Side-chain replacements in an antibody Fv against a bacterial toxin

The target was a bacterial toxin with this sequence: MTISNYRLTPDAQADLIEIRRFTVQQWGKMQSEKYLSGLQQTFRLLASTPALGRSRPEVGSGVLSFPYVSHVIYYLIHERQPVIFGVLHKRMVPANHLDGREMI

The starting antibody Fv was: VH: QVQLVQSGAEVKKPGSSVKVSCKASGGTFDDFLISWVRQAPGQGLEYLGYIESVKGTARYNQKFKGRVTITADKSTSTAYMELSSLRSEDTAVYYCARRSNGETTSGSFQYWGQGTMVTVSS VL: DVVMTQSPLSLPVTLGQPASISCRSSQSLSSLNTIYGFYWFQQRPGQSPRRLIYKISNRDSGVPDRFSGSGSGTDFTLKISRVEAEDVGVYYCMQRLRGTYTFGQGTKLEIK

Computed backbone of the complex, before any changes:
């Protein structure tokens, strides 16, 4: 068991489930697992260096974003730990999909 | 500039259904969200649901689940709201509303259609 | 279920005087708990609703600066510093939380 320095909100977990479903359908299980593994590695990178993200004040106070391939990770720093509250496709408008989410 | 134009007024009998259209012009349709709201005569605003374009997903106010269907046609830039099993209390003006385009985060319900009066009478 | 309660429901105001409309949500909004969506709308007689305020306090383009919004948590306020004749209509608050939109009952503003 690996101890993580980041947290995912329930909405972010649902985003990952949908990403897995879509990527399995489009690329098959093996390529989907590689994609999601790289995404998790990116979460760990943000846990070690939380300030890497781009500031996104138009999404919310203290919100940061970080790109991963075709997706963008949305998070904030809470109690010195990144809390990931969204993982959206890069063509999605954040306000259409993040509005009303819990960020912690 | 985004503009929303709705279909014309309808008179319906109880038990039938109605389908209201909302054609958007201006702006982009790569990722859009169209919401539907109604207003009974002399009453306040009541949310029905929305459709978003990226996943094609509609979400409904639980009060109307099972009677309301919201769809969209990207090729014509048109959203549709269909309400079935009509009752006299469904008499209302039905509005569509949309978020602004692009990278601004001005929120929901920035642009409103002109409204469609639906009258349900025996 | 989120319930939005406006107060007062009827607001007669003397022309040129201030007006204040209160809206209370049954569920708290927080900058740490939600990407908040709290809005005020104006509906003039015979017209579609018009958005005045988004994200609690941001005025839309073309909205006069006599309108202001404030609040946090469960309590929100729309203020009109000096009421003009064109301000007659019904005002609605609205909250979006977890993809659900809820309107208040409306406050009818009238000139005495």
């Amino acid at each position: 068991m690996t101890i993580s320095n980041y947290r995912l909100t329930p909405d972010a977990q649902a985003d990952l489930i949908e990403i897995r479903r879509f990527t399995v359908q489009q690329w098959g299980k093996m390529q989907s697992e590689k994609y999601l593994s790289g995404l998790q590695q990116t979460f760990r990178l943000l846990a070690s260096t939380p300030a890497l993200g781009r500031s996104r004040p138009e999404v919310g106070s203290g919100v940061l974003s970080f790109p991963y391939v075709s997706h963008v990770i949305y998070y904030l720093i809470h109690e010195r730990q990144p809390v990931i509250f969204g993982v959206l496709h890069k063509r999605m408008v954040p306000a259409n999909h993040l509005d009303g989410r819990e960020m912690i | 500039q985004v503009q929303l134009v709705q279909s014309g007024a309808e008179v319906k009998k109880p038990g039938s259904s109605v389908k209201v259209s909302c054609k958007a012009s201006g702006g982009t349709f790569d990722d859009f969200l169209i919401s539907w709201v109604r207003q009974a005569p002399g009453q306040g605003l009541e949310y029905l649901g929305y459709i978003e374009s990226v996943k094609g997903t509609a979400r409904y106010n639980q009060k109307f689940k099972g009677r309301v269907t919201i769809t969209a046609d990207k090729s014509t830039s048109t959203a549709y709201m269909e309400l079935s099993s009509l009752r006299s209390e469904d008499t209302a003006v039905y509005y569509c509303a949309r978020r602004s385009n692009g990278e601004t985060t001005s929120g929901s319900f920035q642009y409103w259609g002109q409204g469609t009066m639906v009258t349900v009478s025996s | 279920d989120v319930v939005m309660t406006q107060s007062p429901l009827s607001l007669p105001v003397t022309l040129g005087q201030p007006a204040s409309i209160s809206c209370r949500s049954s569920q708290s909004l927080s900058s740490l708990n939600t990407i908040y969506g709290f809005y005020w709308f104006q509906q003039r007689p015979g017209q579609s609703p018009r958005r005045l305020i988004y994200k609690i306090s941001n005025r839309d383009s073309g909205v006069p600066d006599r309108f202001s919004g404030s609040g946090s948590g469960t309590d929100f306020t729309l203020k009109i510093s000096r009421v003009e004749a064109e301000d007659v209509g019904v005002y609605y608050c609205m909250q979006r939380l977890r993809g659900t939109y809820t309107f208040g009952q409306g406050t009818k503003l009238e000139i005495k």

Every structure and effect on binding described here was computed rather than measured.

The first design combined Arg99Asn and Asn101Asp in CDR-H3 of the heavy chain (HC, numbered sequentially like each chain here), and its predicted effect was positive. HC Arg99 had lain against toxin Ala95 and Asn96, hydrogen-bonding to the Ala95 backbone and forming a salt bridge with toxin Asp99. The shorter asparagine exchanged these contacts for a hydrogen bond to toxin Asn96. HC position 101 had no stable contact before or after, while HC Asp30 gained a salt bridge with toxin Arg91. Neither replacement could be credited alone, and both were carried forward in the working design.

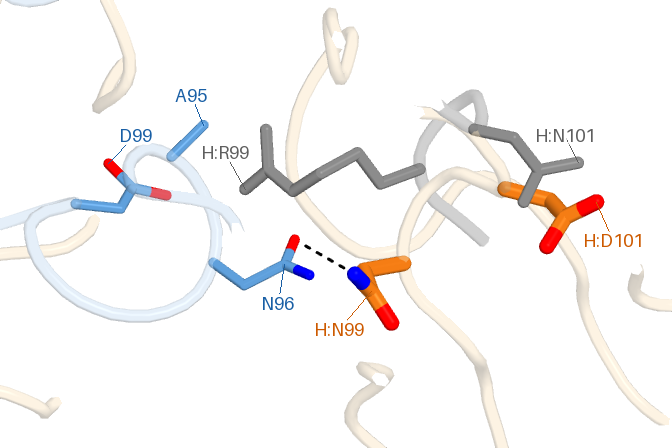
HC Arg99Asn and Asn101Asp with toxin Ala95, Asn96 and Asp99, showing old side chains in gray, new ones in orange and toxin residues in blue. Throughout, dashed lines are the polar contacts of just the one model drawn; some don't hold up in repeat predictions, and the text doesn't count them.

In the light chain (LC), Leu97Ile in CDR-L3 had a neutral predicted effect. Leucine had only grazed toxin Gly100 and Glu102, and isoleucine grazed Gly100 alone. Moving the branch point of so peripheral a side chain apparently mattered little, and leucine stayed.

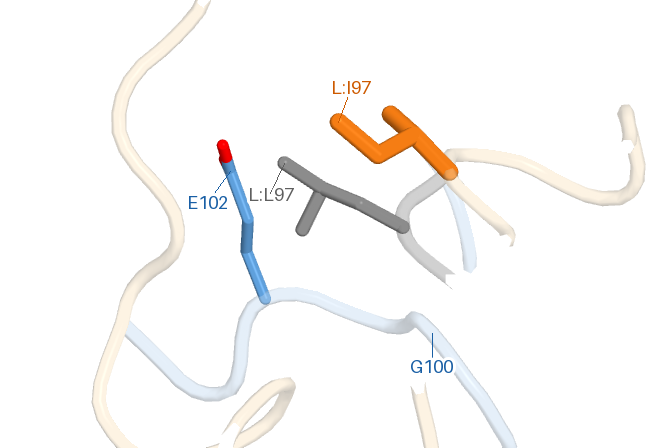
LC Leu97Ile with toxin Gly100 and Glu102.

The prediction for LC Ile35Leu, in CDR-L1, was also neutral. Isoleucine had rested on toxin Gly60, whereas leucine lay among Val59, Phe85, Leu98 and Met103 and made backbone hydrogen bonds with Gly100 and Arg101. Isoleucine had made those same contacts in the starting model, so they probably reflected loop placement more than any advantage of leucine. The replacement was not kept.

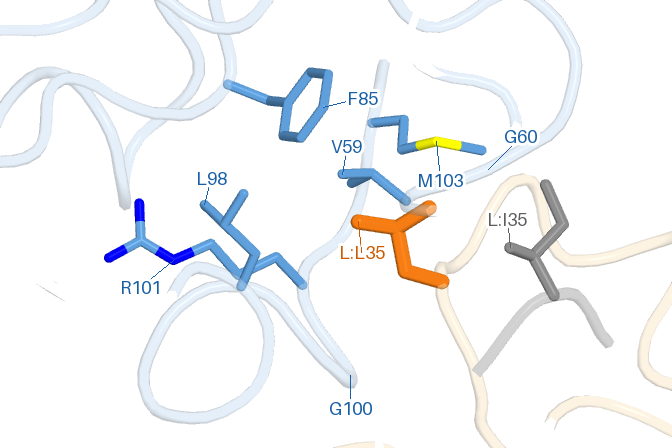
LC Ile35Leu with toxin Val59, Gly60, Phe85, Leu98 and Met103, the earlier binder superimposed on the new pose.

Reversing a charge in CDR-H1 with HC Asp30Arg left predicted binding about the same. A salt bridge to toxin Arg91 gave way to a close approach of positive charges, which would ordinarily be unfavorable. The lack of a penalty suggested that the bridge had contributed little. Aspartate was retained.

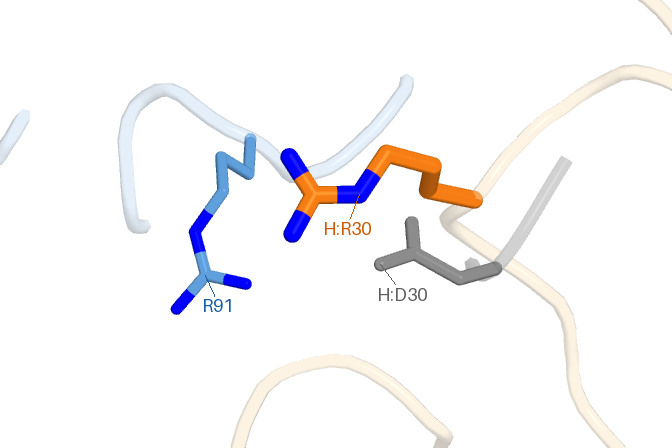
HC Asp30Arg with toxin Arg91.

HC Lys55Leu, in CDR-H2, had a positive predicted effect. Lysine had contacted only toxin Met92, while leucine also reached Phe22 on a helix and His89 on a strand. These aromatic rings and the methionine plausibly suited a branched hydrocarbon better than a side chain ending in a charge. Elsewhere, HC Leu33 regained contact with toxin Asn96, and toxin Arg91 lost both its bridge to HC Asp30 and its proximity to the like-charged HC Lys74. Leucine entered the working design.

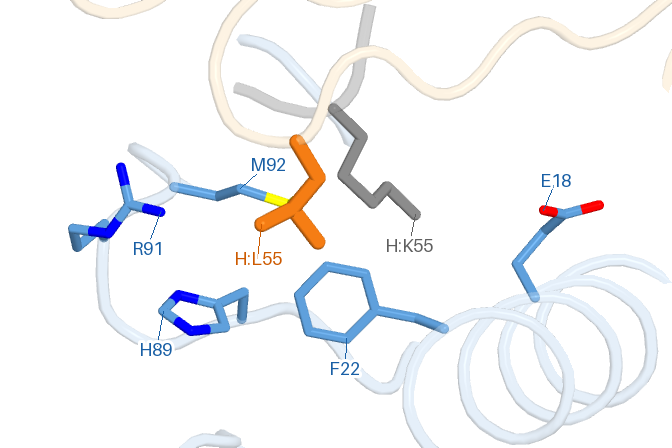
HC Lys55Leu with toxin Phe22, His89 and Met92.

For LC Thr34Ile, in CDR-L1, the predicted effect was neutral. Threonine had made no lasting contact, and isoleucine merely brushed toxin Gly100, Arg101 and Met103, probably burying little of its nonpolar surface. Although LC Tyr36 gained contact with toxin Ala95 and Asp99, there was no net benefit, and threonine remained.

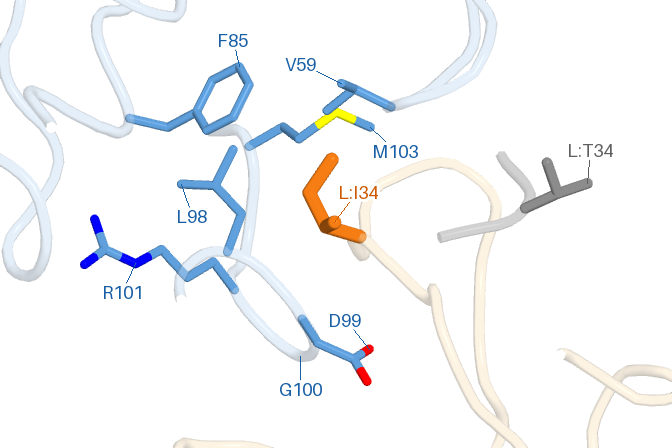
LC Thr34Ile with toxin Gly100, Arg101 and Met103, the earlier binder superimposed on the new pose.

The next design carried HC Val54Trp in CDR-H2, with a negative predicted effect. Valine had sat against toxin Arg91 and Met92. Tryptophan added His89, but the binding pose shifted, and neighboring HC Leu55 lost toxin Met92 while picking up Glu18. The indole ring may have been too large to fit without disturbing the loop's placement, and valine was kept.

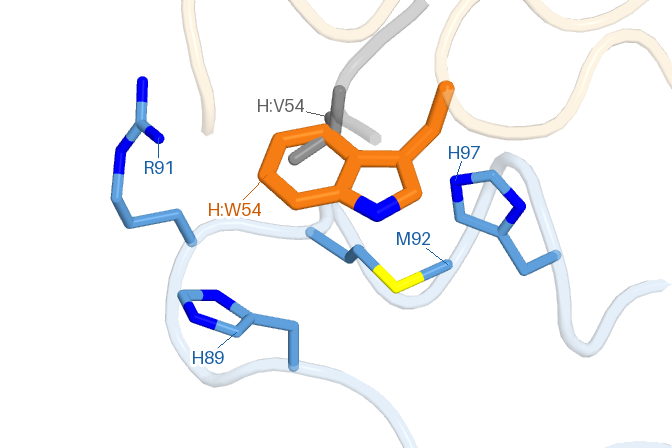
HC Val54Trp with toxin His89, Arg91, Met92 and His97.

Together, HC Thr57Val in CDR-H2 and LC Tyr101Phe in CDR-L3 were predicted to be neutral. Each removed a hydroxyl group. Valine touched toxin Glu18 more lightly than threonine had, and phenylalanine lost the tyrosine's hydrogen bond to toxin Asp99. Either these contacts were dispensable or gains elsewhere, such as LC Asn33 meeting toxin Ile104, offset them. Neither replacement was adopted.

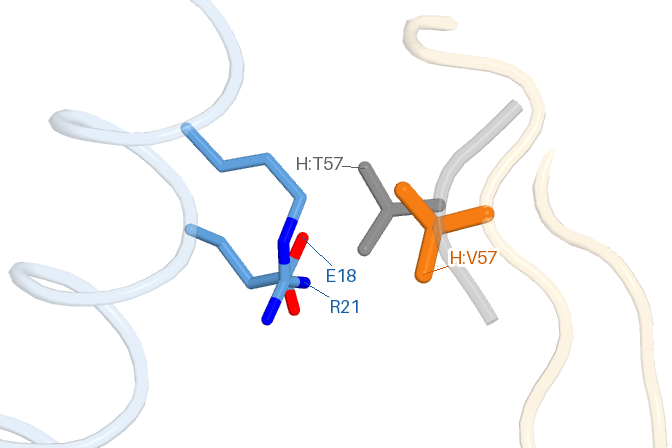
HC Thr57Val with toxin Glu18 and Arg21.

Pairing HC Ile34Thr in CDR-H1 with the reversion HC Asn99Arg gave a negative predicted effect. Neither residue at HC position 34 engaged the toxin. Arginine preserved a hydrogen bond to toxin Asn96, added one to the Ala95 backbone and lay against both residues, while HC Leu33 lost its contact with Asn96. The contacts did not readily explain the decline, and a change within the antibody caused by threonine could not be excluded. Both replacements were dropped.

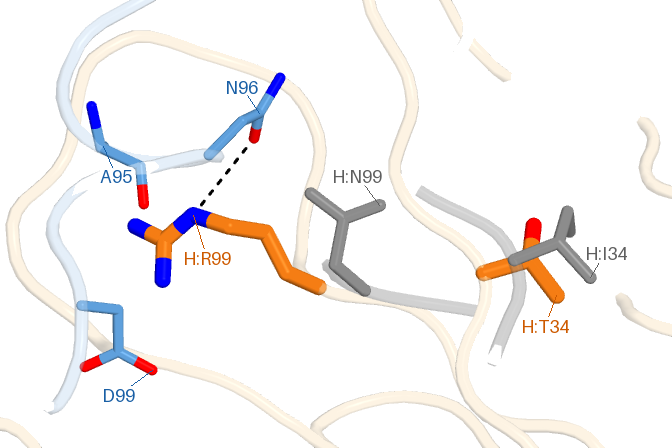
HC Asn99Arg and Ile34Thr with toxin Ala95, Asn96 and Asp99.

The predicted effect of HC Asn99Leu with LC Tyr101Asn was likewise negative. Leucine still touched toxin Asn96 but had no amide with which to hydrogen-bond, and the short LC asparagine lost the tyrosine's bond to toxin Asp99. Loss of the latter bond had been tolerated in the phenylalanine design, which cast suspicion on the leucine or on removal of the aromatic ring. The pair could not distinguish these causes and was set aside.

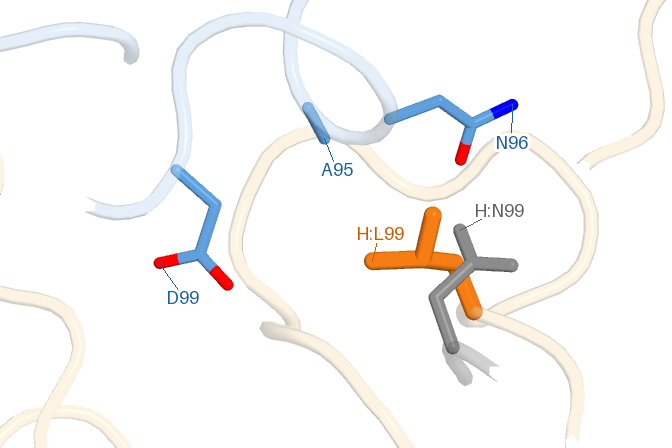
HC Asn99Leu with toxin Ala95, Asn96 and Asp99.

LC Arg96Gln, in CDR-L3, had a strongly negative predicted effect. Arginine had formed a salt bridge with toxin Asp11 and rested on Gly100, despite lying near the positive charge of toxin Arg101. The glutamine variant could not be placed reliably on the toxin, so its contacts were unknown. Loss of the long cationic side chain was a plausible cause, and arginine stayed.

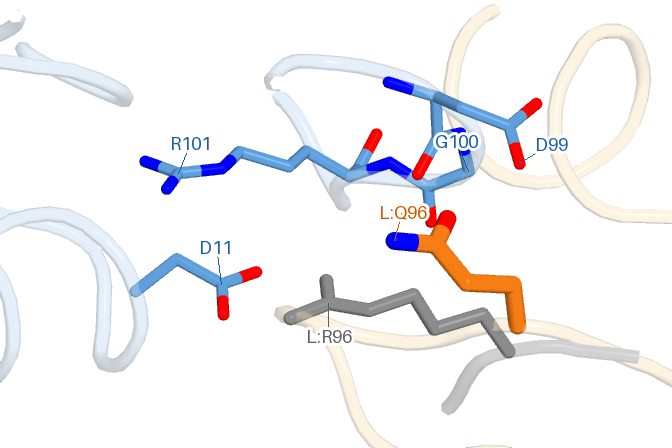
LC Arg96Gln with toxin Asp11, Asp99, Gly100 and Arg101, the variant superimposed on the earlier design's pose.

At the same position, LC Arg96Asn was negative in the prediction, though less severely. Asparagine kept the contact with toxin Gly100 and hydrogen-bonded to the side chain and backbone of Asp99, but the bridge to Asp11 was gone. Neither neutral amide had matched arginine, suggesting that its charge or reach mattered near these acidic residues. The working design was unchanged.

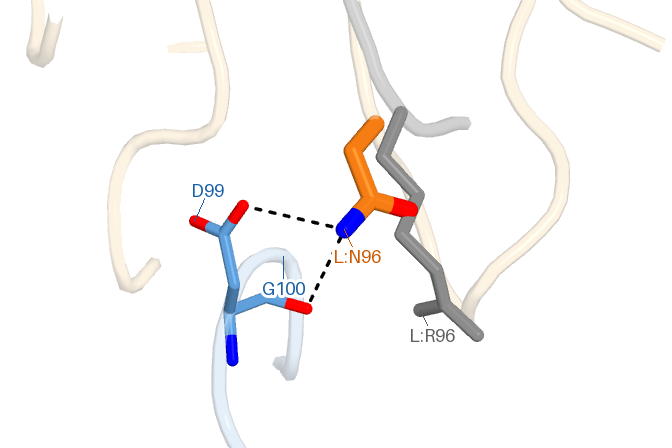
LC Arg96Asn with toxin Asp99 and Gly100, the earlier binder superimposed on the new pose.

A design combining HC Asn99His and LC Ile35Leu had a negative predicted effect. Histidine only skimmed toxin Asn96, losing the asparagine's hydrogen bond, and HC Asp31 lost its bond to that residue too. LC Leu35 kept neither the isoleucine's backbone bond to toxin Gly100 nor its contact with Met103. New CDR-H3 interactions, including a salt bridge from HC Glu103 to toxin Arg56, evidently did not compensate. Because LC Ile35Leu alone had been neutral in an earlier background, histidine was the likelier cause. Neither was kept.

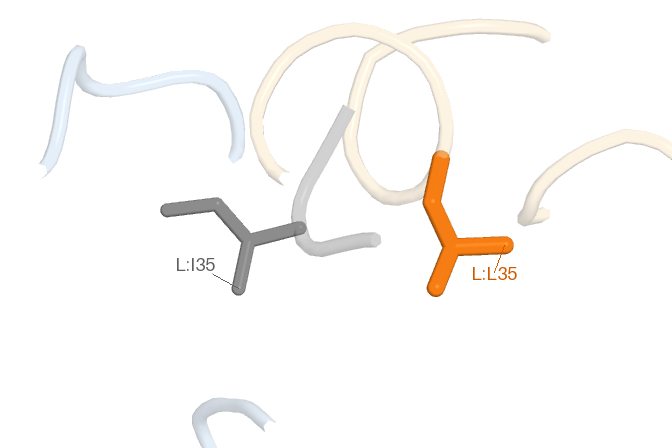
LC Ile35Leu, the earlier binder superimposed on the new pose, with no toxin residue near enough to draw.

HC Leu33Asp in CDR-H1 and LC Ser30Trp in CDR-L1 were jointly negative for predicted binding. Leucine had lain against toxin Asn96, whereas aspartate scarcely reached Asn96 or His97, and both HC Asp31 and HC Asn99 lost their hydrogen bonds to Asn96. LC position 30 made no stable contact in either form. Disruption around toxin Asn96 was a reasonable explanation, although the tryptophan's share was unknown, and the pair was discarded.

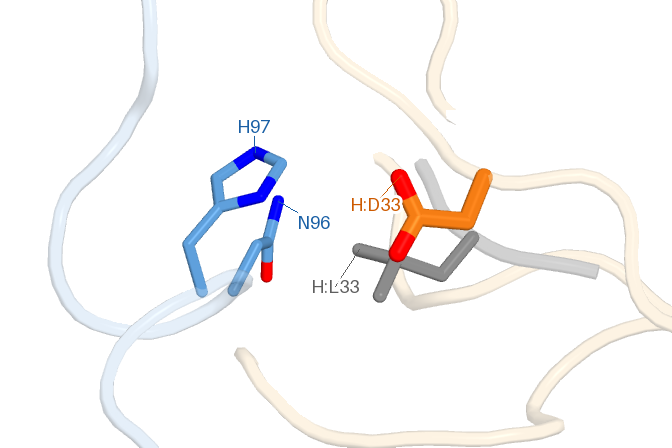
HC Leu33Asp with toxin Asn96 and His97.

With HC Leu55Tyr in CDR-H2, the predicted effect was strongly positive. Tyrosine preserved the leucine's contacts with toxin Phe22, His89 and Met92, extended to Glu18 and hydrogen-bonded to His71. The progression from lysine through leucine to tyrosine suggested a site that rewarded broad nonpolar contact and also offered a partner for an uncharged polar tip. Tyrosine joined the working design.

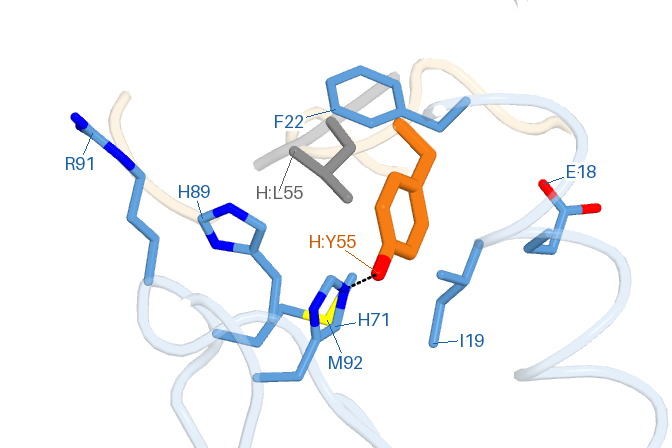
HC Leu55Tyr with toxin Glu18, Phe22, His71, His89 and Met92.

LC Tyr36Leu, in CDR-L1, made no appreciable difference to predicted binding. Both side chains had only glancing contact with toxin Asp99, so the aromatic ring seemed to add little at this position. The replacement was not taken up.

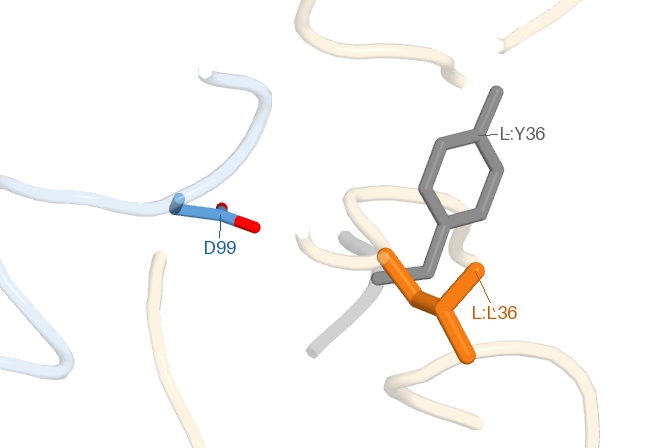
LC Tyr36Leu with toxin Asp99.

Made on its own, HC Asn99Tyr had a negative predicted effect. Tyrosine stayed against toxin Asn96 but lost the hydrogen bond, and LC Arg96 switched from bonding with the backbone of toxin Asn96 to that of Asp99. Designs with arginine, leucine, histidine or tyrosine here had all fared worse than those with asparagine, although only tyrosine was tested alone. Since arginine could also bond to toxin Asn96, the likely preference was for compactness and hydrogen bonding together. Asparagine remained.

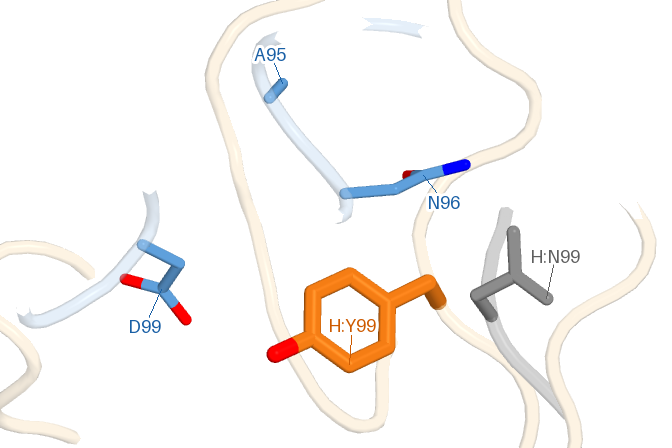
HC Asn99Tyr with toxin Ala95, Asn96 and Asp99.

The predicted effect of LC Gly37Thr, in CDR-L1, was neutral. Glycine had hydrogen-bonded to toxin Asp99 through its backbone, and threonine instead rested against that residue. The exchange appeared roughly even, and glycine was retained.

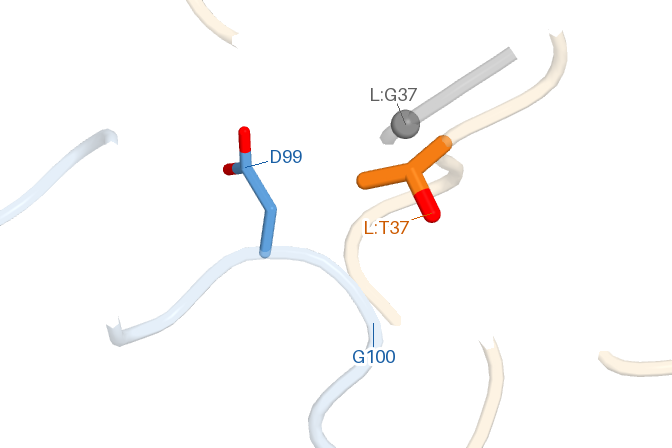
LC Gly37Thr with toxin Asp99 and Gly100.

The best design overall carried HC Lys55Tyr, Arg99Asn and Asn101Asp with an unchanged LC. Its predicted binding was far better than that of the starting Fv, and its interface was modelled with confidence. Its sequence was: VH: QVQLVQSGAEVKKPGSSVKVSCKASGGTFDDFLISWVRQAPGQGLEYLGYIESVYGTARYNQKFKGRVTITADKSTSTAYMELSSLRSEDTAVYYCARNSDGETTSGSFQYWGQGTMVTVSS VL: DVVMTQSPLSLPVTLGQPASISCRSSQSLSSLNTIYGFYWFQQRPGQSPRRLIYKISNRDSGVPDRFSGSGSGTDFTLKISRVEAEDVGVYYCMQRLRGTYTFGQGTKLEIK

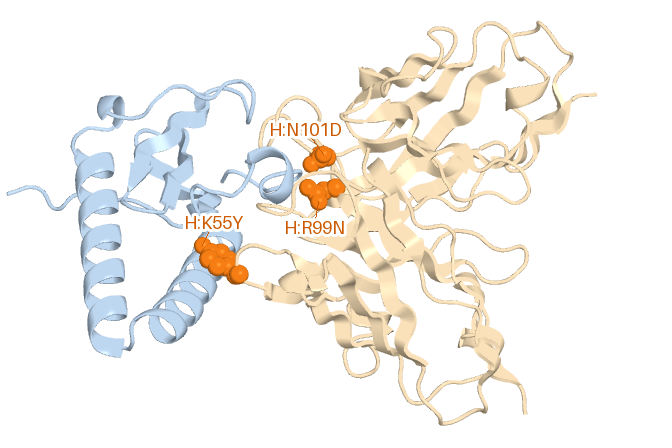
The whole final complex, with the toxin in pale blue, the antibody in pale orange and side chains that differ from the start as orange spheres.

Taken together, the predictions favored an aromatic ring with a hydrogen-bonding tip at HC position 55, where tyrosine met toxin Glu18, Phe22, His71, His89 and Met92, and a modest nonpolar neighbor at HC position 54. Around toxin Asn96, they favored a compact amide at HC position 99, accompanied by nonpolar HC Leu33 and hydrogen-bonding HC Asp31. They also favored arginine at LC position 96, although its partners varied among models. In the final one it bonded to the toxin Asn96 backbone and lay against Asp99, which accepted hydrogen bonds from LC Gly37 and Tyr39, while LC Arg98 paired with toxin Glu102.

The predictions disfavored tryptophan at HC position 54, neutral amides at LC position 96 and, with less certainty where replacements were paired, bulky or nonpolar residues at HC position 99 and aspartate at HC position 33. Single replacements in CDR-L1 brought no predicted gain, even when they added contacts.